The target is a bacterial glyoxalase/bleomycin resistance/extradiol dioxygenase family protein.

Target sequence: MATRVFINLPVKDLERSMAFFNGLGYSFNPQFTDDRAACMVVNEHIYVMMLVESYFKTFTRKEISNAHQATEVLLALDAASREEVQQTITKATELGGSIYAEPQDHGWMYQHSFADPDGHQWEIVYMDPTNIPNS

Starting antibody Fv, numbered sequentially along each chain: VH: EVHLVESGGGLVQPGRSLRLSCAASGFFFEQSIMHWVRQAPGKGLEWVSDILTSPSDVGYADSVKGRFTVSRDNAKNSLYLQMNSLRGEDTAIYYCAKDTQSPAEPYIYLLSVWGQGTTVTVSS VL: DIQMTQSPILLSASVGDRVTITCRASQSIYTRLNWYQQRTNGSPRLLIYAASNLYSGVPSRFSGSGSGTDFTLTINSLQPDDEADYYCQQYVHPRSYTFGAGTRLEIK

Structure prediction before any mutation:
């Protein structure tokens, strides 16, 4: 039974990616970070490893997707409020990311998204706690 | 079985050039990170160069920068080291080595397989 | 570059002995340290990776420990073919790898 997720993403410029996510407020674990691989800590359960492409290719025989032209995967992270979603997207565009979709507002859920400098797609979601179903 | 065999060593005068080869088998060479490591007579090990899956992603020790060029031919499963402007201090056994890594711990690098080495002697 | 200081330079011991070899880094390398064995006229052979992990096919009498700047390789119950040179190697920054100067282990 898994308790953590480790997501490996290919990046063209590791310093650029680290600066982008540092600017969004994410930290990197220096023990697991070097010139080829950076460990972004989302929380104690969620880690994103950013790998330079030439190193990423050591783990796969498939071509690295062009995330600017084709959807590979959508990575969804929650936020504490609608304001946090909006602030995150605004900050992402200031830092060199882009917007690939309009925000979605369903009343019980507010979601917006950005693409990072390598085109990887991130969804930021606020769910109103008064409307979240009991499991 | 993973196998690495170096060749191309020999006796050469200072200022001259030599090209080393490393023939690889038993793994997907095109996905590998490959290294050159040398050992001067009676001395320890010194890292020389590496090359990643992209042929342009290469690195060199300061002692050889500007004089040595690492390259690979993935169609021939071969790693090369072009050594120019050779000096007496380049006299060593030259090993090629395969880096091993895991996507679960991509911050761990280890030289898991080594060839037998090829000897370069730079002497007037 | 990060300097790696090994001690002792030369170690003499008997079959069955327990020996330790130390490696000190000039700055923290976390656990990014490997140990290699090289027998006379042989190629290096990986023993321990990431300070303490035994590589596949290496006898369990070898072990490693340490983190930060101070590391040890321990050989329990020495065997005759453990006579070799031993090297530590840091990899905290790719392309800035450095090896210790080596420890020669002689079996009496």

Nothing here was measured: all structures and effects on binding are computed predictions.

Round 1 tests heavy-chain D99→N + light-chain Y30→D. D99 grazes target R36, while Y30 lies against target P30 and Q31. With both substitutions in place, predicted binding falls. N99 makes no lasting contact, D30 only brushes target Q31, and light-chain R32 loses its salt bridge to target D34. Removing either the ring or the charge near R36 could be responsible.

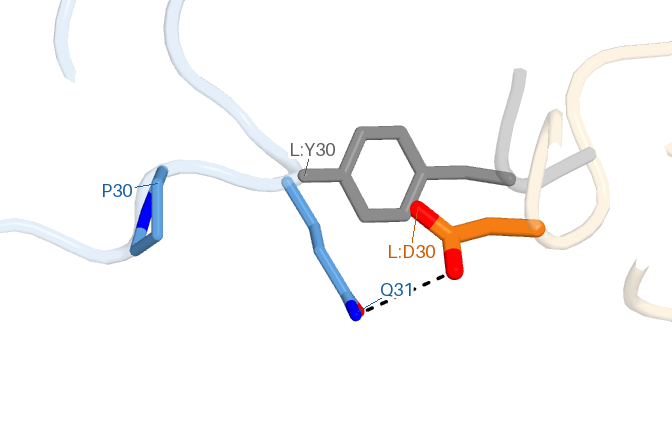
Light-chain Y30→D beside target P30 and Q31, with the old side chain gray, the new one orange and target residues blue. These views use one predicted model apiece and draw its polar contacts as dashes; a bond that most other predictions lack is treated as absent in the text.

Round 2 tests heavy-chain S102→Q + heavy-chain Y109→N + light-chain R32→W. S102 skims target F59. Y109 hydrogen-bonds to target D34 and rests against R36 and Y55, while R32 pairs with D34 and bonds to the target's Q31 backbone. The computed affinity drops sharply, and the complex cannot be placed reliably. Replacing both of these partners of D34 is a plausible cause.

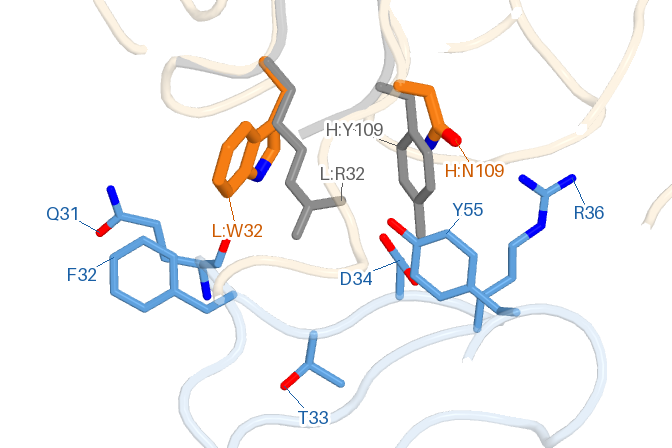
Light-chain R32→W and heavy-chain Y109→N, laid onto the earlier pose, with target Q31, F32, T33, D34, R36 and Y55.

Round 3 tests heavy-chain S102→L + heavy-chain Y109→S + light-chain Y30→K, at positions facing target F59, D34 and P30 respectively. The predicted verdict is a badly impaired binder, again with no dependable pose. Light-chain R32 is kept this time, so suspicion falls on the two tyrosines, whose broad rings serine and lysine cannot mimic. The larger residue at 102 may also contribute.

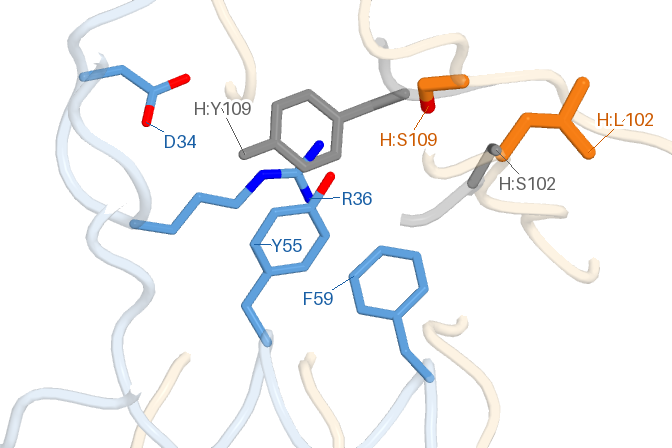
Heavy-chain Y109→S and S102→L with target D34, R36, Y55 and F59.

Round 4 tests heavy-chain Q31→W + T53→A + P106→Y. Q31 and T53 hydrogen-bond to the target backbone at T60 and S54 respectively, and P106 nestles among target M49, L51, Y55 and F59. This variant is expected to bind far more loosely, and its position is uncertain. Tyrosine may overfill the proline's hydrophobic site and alter the loop's shape, though the other substitutions also remove useful chemistry.

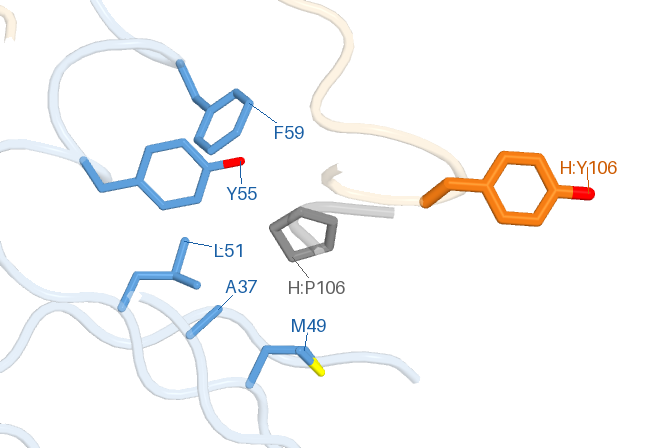
Heavy-chain P106→Y, laid onto the earlier pose, with target A37, M49, L51, Y55 and F59.

Round 5 tests heavy-chain I33→Q + T53→Y. Both original residues lean on a target helix, I33 at Y55 and T58, and T53 at K57 and T58 alongside its bond to S54. With the pair in place, modelled binding falls. The replacements make only glancing contacts, and heavy-chain L52 and D57 no longer press against target S54. Longer side chains probably fit this surface less snugly.

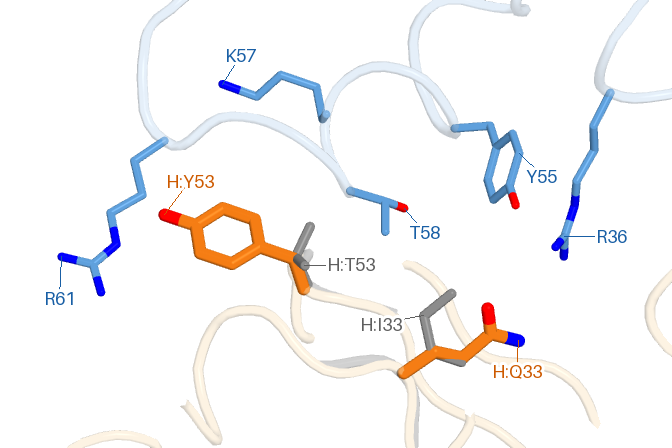
Heavy-chain T53→Y and I33→Q, with the old binder laid onto the new pose, near target R36, Y55, K57, T58 and R61.

Round 6 tests heavy-chain S102→V + P103→T. S102 lies at the edge of target F59, while P103 rests on that ring and bonds through its backbone to target N8. The predicted affinity stays about where it was, and the baseline is kept. Both new residues merely brush F59 and the N8 bond is gone, suggesting that the contacts of P103 are dispensable.

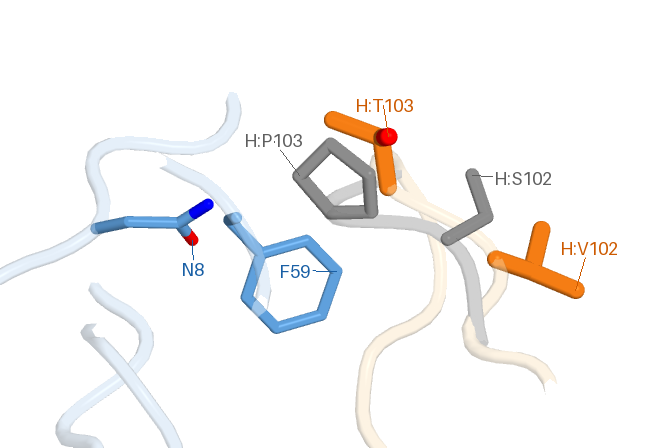
Heavy-chain P103→T and S102→V with target N8 and F59.

Round 7 tests heavy-chain L52→T + light-chain R32→Q. L52 touches target R36, S54 and Y55, and R32 holds target D34 and the Q31 backbone. The model's verdict is a severely impaired binder with no trustworthy pose. Glutamine cannot form arginine's salt bridge, and threonine offers less nonpolar surface than leucine, so either substitution could be at fault.

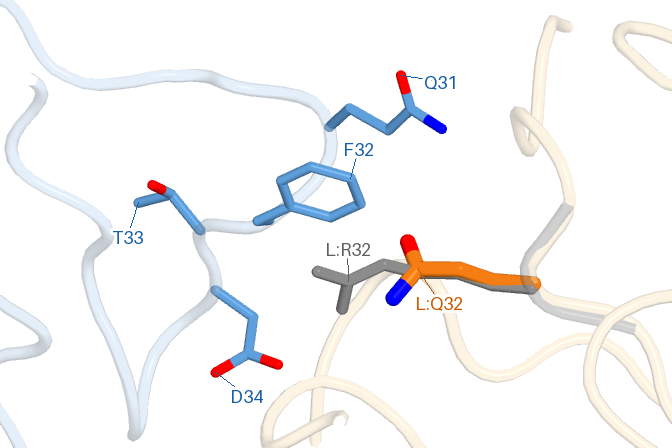
Light-chain R32→Q, laid onto the earlier pose, with target Q31, F32, T33 and D34.

Round 8 tests heavy-chain Q31→N + S102→V + L111→M. Q31 contacts target R61 and the T60 backbone, S102 grazes target F59, and L111 has no stable contact. The variant is predicted to bind more tightly and becomes the baseline. N31 bonds to the target backbone at both K57 and T60, while V102 and M111 add no contact. The shorter amide may suit the helix end, but its effect is not isolated. Heavy-chain Q101 and P103 lose their bonds to target T58 and N8.

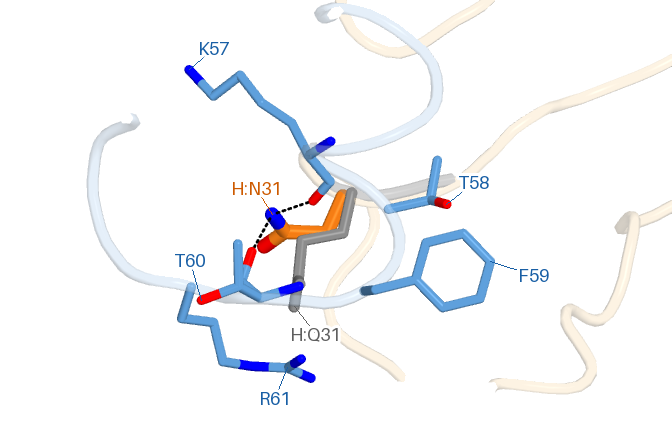
Heavy-chain Q31→N with target K57, T58, F59, T60 and R61.

Round 9 tests light-chain V92→L + S96→K. V92 is in slight contact with target D34, and S96 has no regular partner on the target. With these in place, predicted binding rises, and both join the baseline. L92 still only brushes D34 and K96 makes no lasting contact, so the contacts leave the gain unexplained.

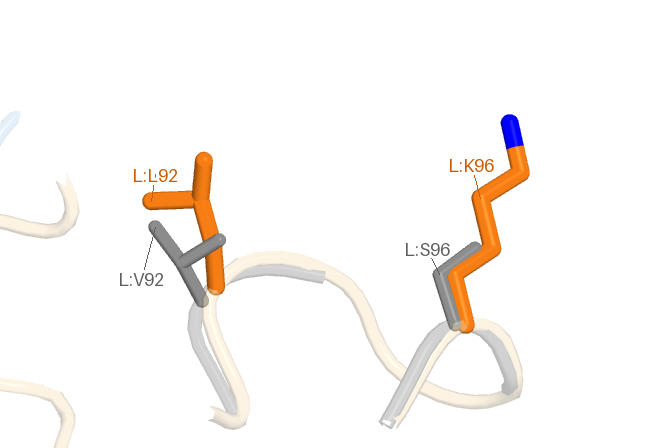
Light-chain V92→L and S96→K, with no target residue close enough to draw.

Round 10 tests heavy-chain D99→E alone. In the current baseline, D99 does not reliably reach the target. With glutamate, the computed affinity rises, and the substitution is carried forward. E99 forms a salt bridge with target R36, probably because the extra methylene brings the charge within range. The gain comes even though heavy-chain N31 loses its bonds to the target backbone and heavy-chain L52 loses contact with R36.

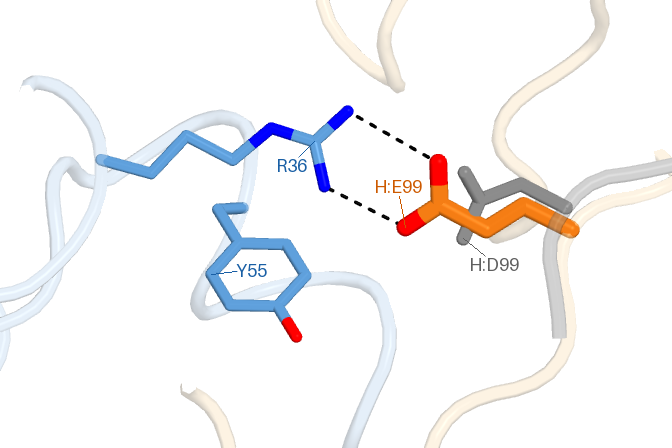
Heavy-chain D99→E with target R36 and Y55.

Round 11 tests heavy-chain F28→Y, where the phenyl ring lies against target R61. The predicted verdict is an equivalent binder, so F28 stays. Tyrosine keeps the same contact. The ring appears to do the work against the arginine, and the added hydroxyl finds no partner on the target.

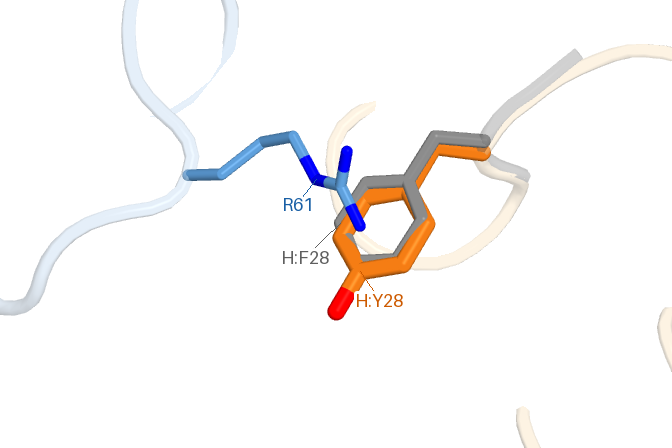
Heavy-chain F28→Y with target R61.

Round 12 tests heavy-chain H35→S + heavy-chain Y107→K + light-chain R32→S. H35 skims target R36, Y107 covers target F32 and M49, and R32 bonds to target D34 and Q31. The variant is expected to bind more loosely than the baseline. Both serines are out of steady contact, while K107 keeps F32, leaves M49 and forms its own salt bridge to D34. That new pairing apparently cannot make up for what is removed.

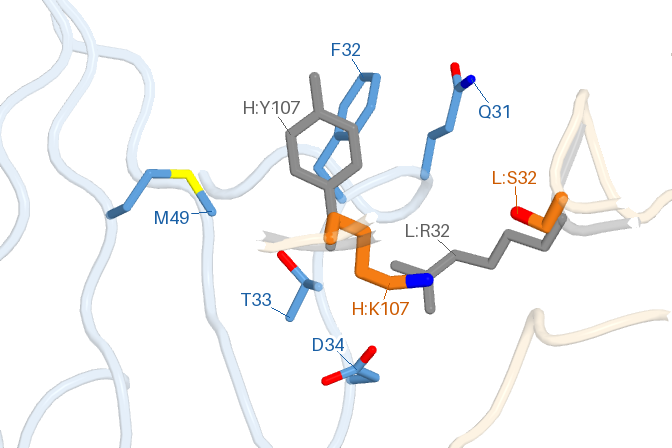
Heavy-chain Y107→K and light-chain R32→S with target Q31, F32, T33, D34 and M49.

Round 13 tests heavy-chain L52→I + light-chain Y30→D. L52 now rests on target S54, and Y30 on target P30 and Q31. With both in place, predicted binding falls steeply. I52 reaches R36 as well as S54, but heavy-chain E99 loses its salt bridge to R36, and light-chain R95 ends up near that like charge. D30 loses P30, as in round 1. Both a disturbed R36 site and the missing ring are plausible causes.

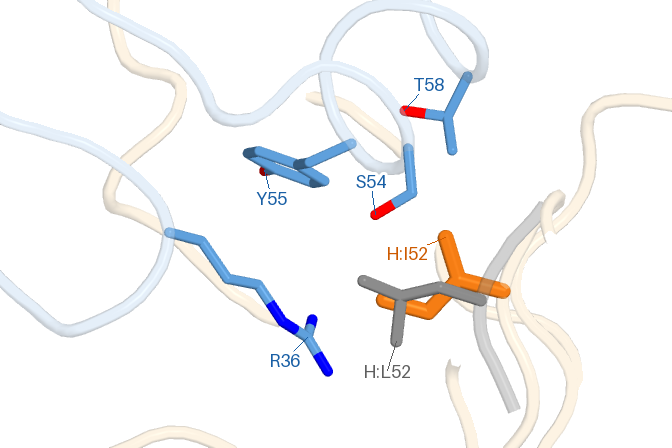
Heavy-chain L52→I with target R36, S54, Y55 and T58.

Round 14 tests heavy-chain I33→F + heavy-chain Y107→M + light-chain L92→N. I33 sits against target Y55 and T58, Y107 against target F32 and M49, and L92 just reaches target D34. The modelled affinity drops heavily. F33 spreads onto R36 and S54, and M107 trades M49 for T33, D34 and A37. Meanwhile heavy-chain T53, D57 and P106 lose packing against target T58, S54 and L51 respectively. The added contacts may come at the expense of the surrounding fit.

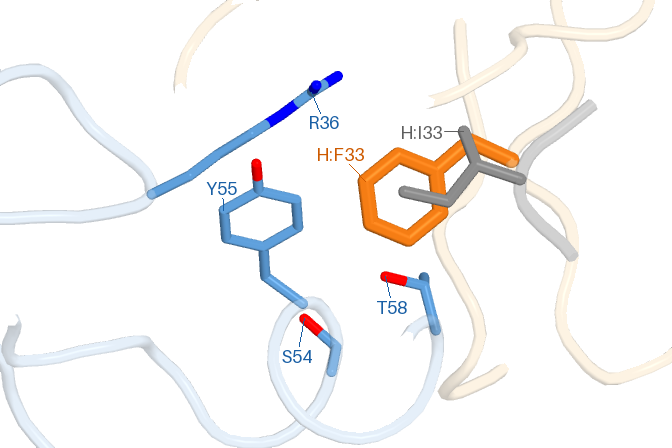
Heavy-chain I33→F with target R36, S54, Y55 and T58.

Round 15 tests heavy-chain T53→I alone. T53 hydrogen-bonds to the backbone of target S54 and lies against S54, K57 and T58. The predicted verdict is an impaired binder. Isoleucine keeps K57 and T58 but loses S54, bond included. A hydroxyl on a short side chain seems to matter here, which also fits the alanine and tyrosine variants of rounds 4 and 5.

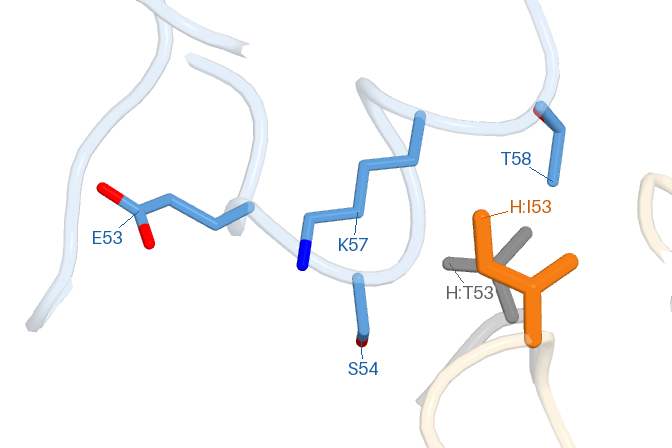
Heavy-chain T53→I with target E53, S54, K57 and T58.

The best design is the round 10 baseline, carrying heavy-chain Q31→N + D99→E + S102→V + L111→M and light-chain V92→L + S96→K. It is predicted to bind far better than the start, with a confidently modelled interface.

Final sequence: VH: EVHLVESGGGLVQPGRSLRLSCAASGFFFENSIMHWVRQAPGKGLEWVSDILTSPSDVGYADSVKGRFTVSRDNAKNSLYLQMNSLRGEDTAIYYCAKETQVPAEPYIYLMSVWGQGTTVTVSS VL: DIQMTQSPILLSASVGDRVTITCRASQSIYTRLNWYQQRTNGSPRLLIYAASNLYSGVPSRFSGSGSGTDFTLTINSLQPDDEADYYCQQYLHPRKYTFGAGTRLEIK

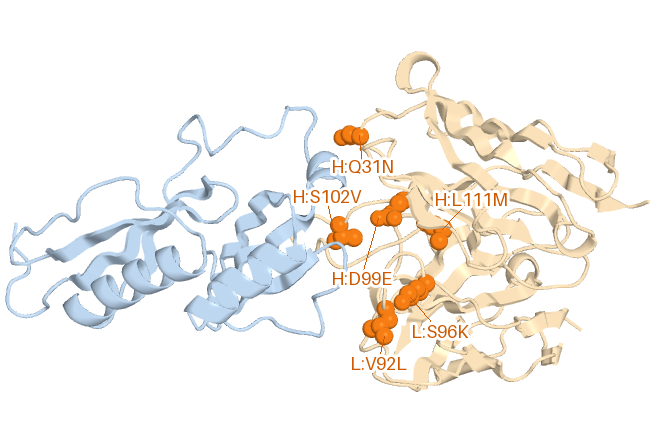
The final complex, with the target pale blue, the binder pale orange and side chains that differ from the start as orange spheres.

The predictions favor a binder that meets both charges of the target's D34–R36 loop. Target R36 suits acidic partners, heavy-chain D50 and a glutamate at heavy-chain 99, the only gain traced to a single substitution. Target D34 suits light-chain R32 and heavy-chain Y109.

Along the target's S54–F59 helix, the predictions favor modest side chains: nonpolar heavy-chain I33 and L52, and a hydrogen-bonding threonine at heavy-chain 53. Compact heavy-chain P106 fits the hydrophobic patch of target M49, L51 and F59. Aromatic rings suit the flanks, with heavy-chain Y107 on target F32 and M49, light-chain Y30 on target P30, and either F or Y at heavy-chain 28 on target R61. Heavy-chain 103 appears more tolerant.

The predictions argue against removing the partners of D34, replacing the contacting tyrosines with nonaromatic residues, or adding bulk against the helix. Most of that evidence comes from combined substitutions, so the blame on any one position remains tentative.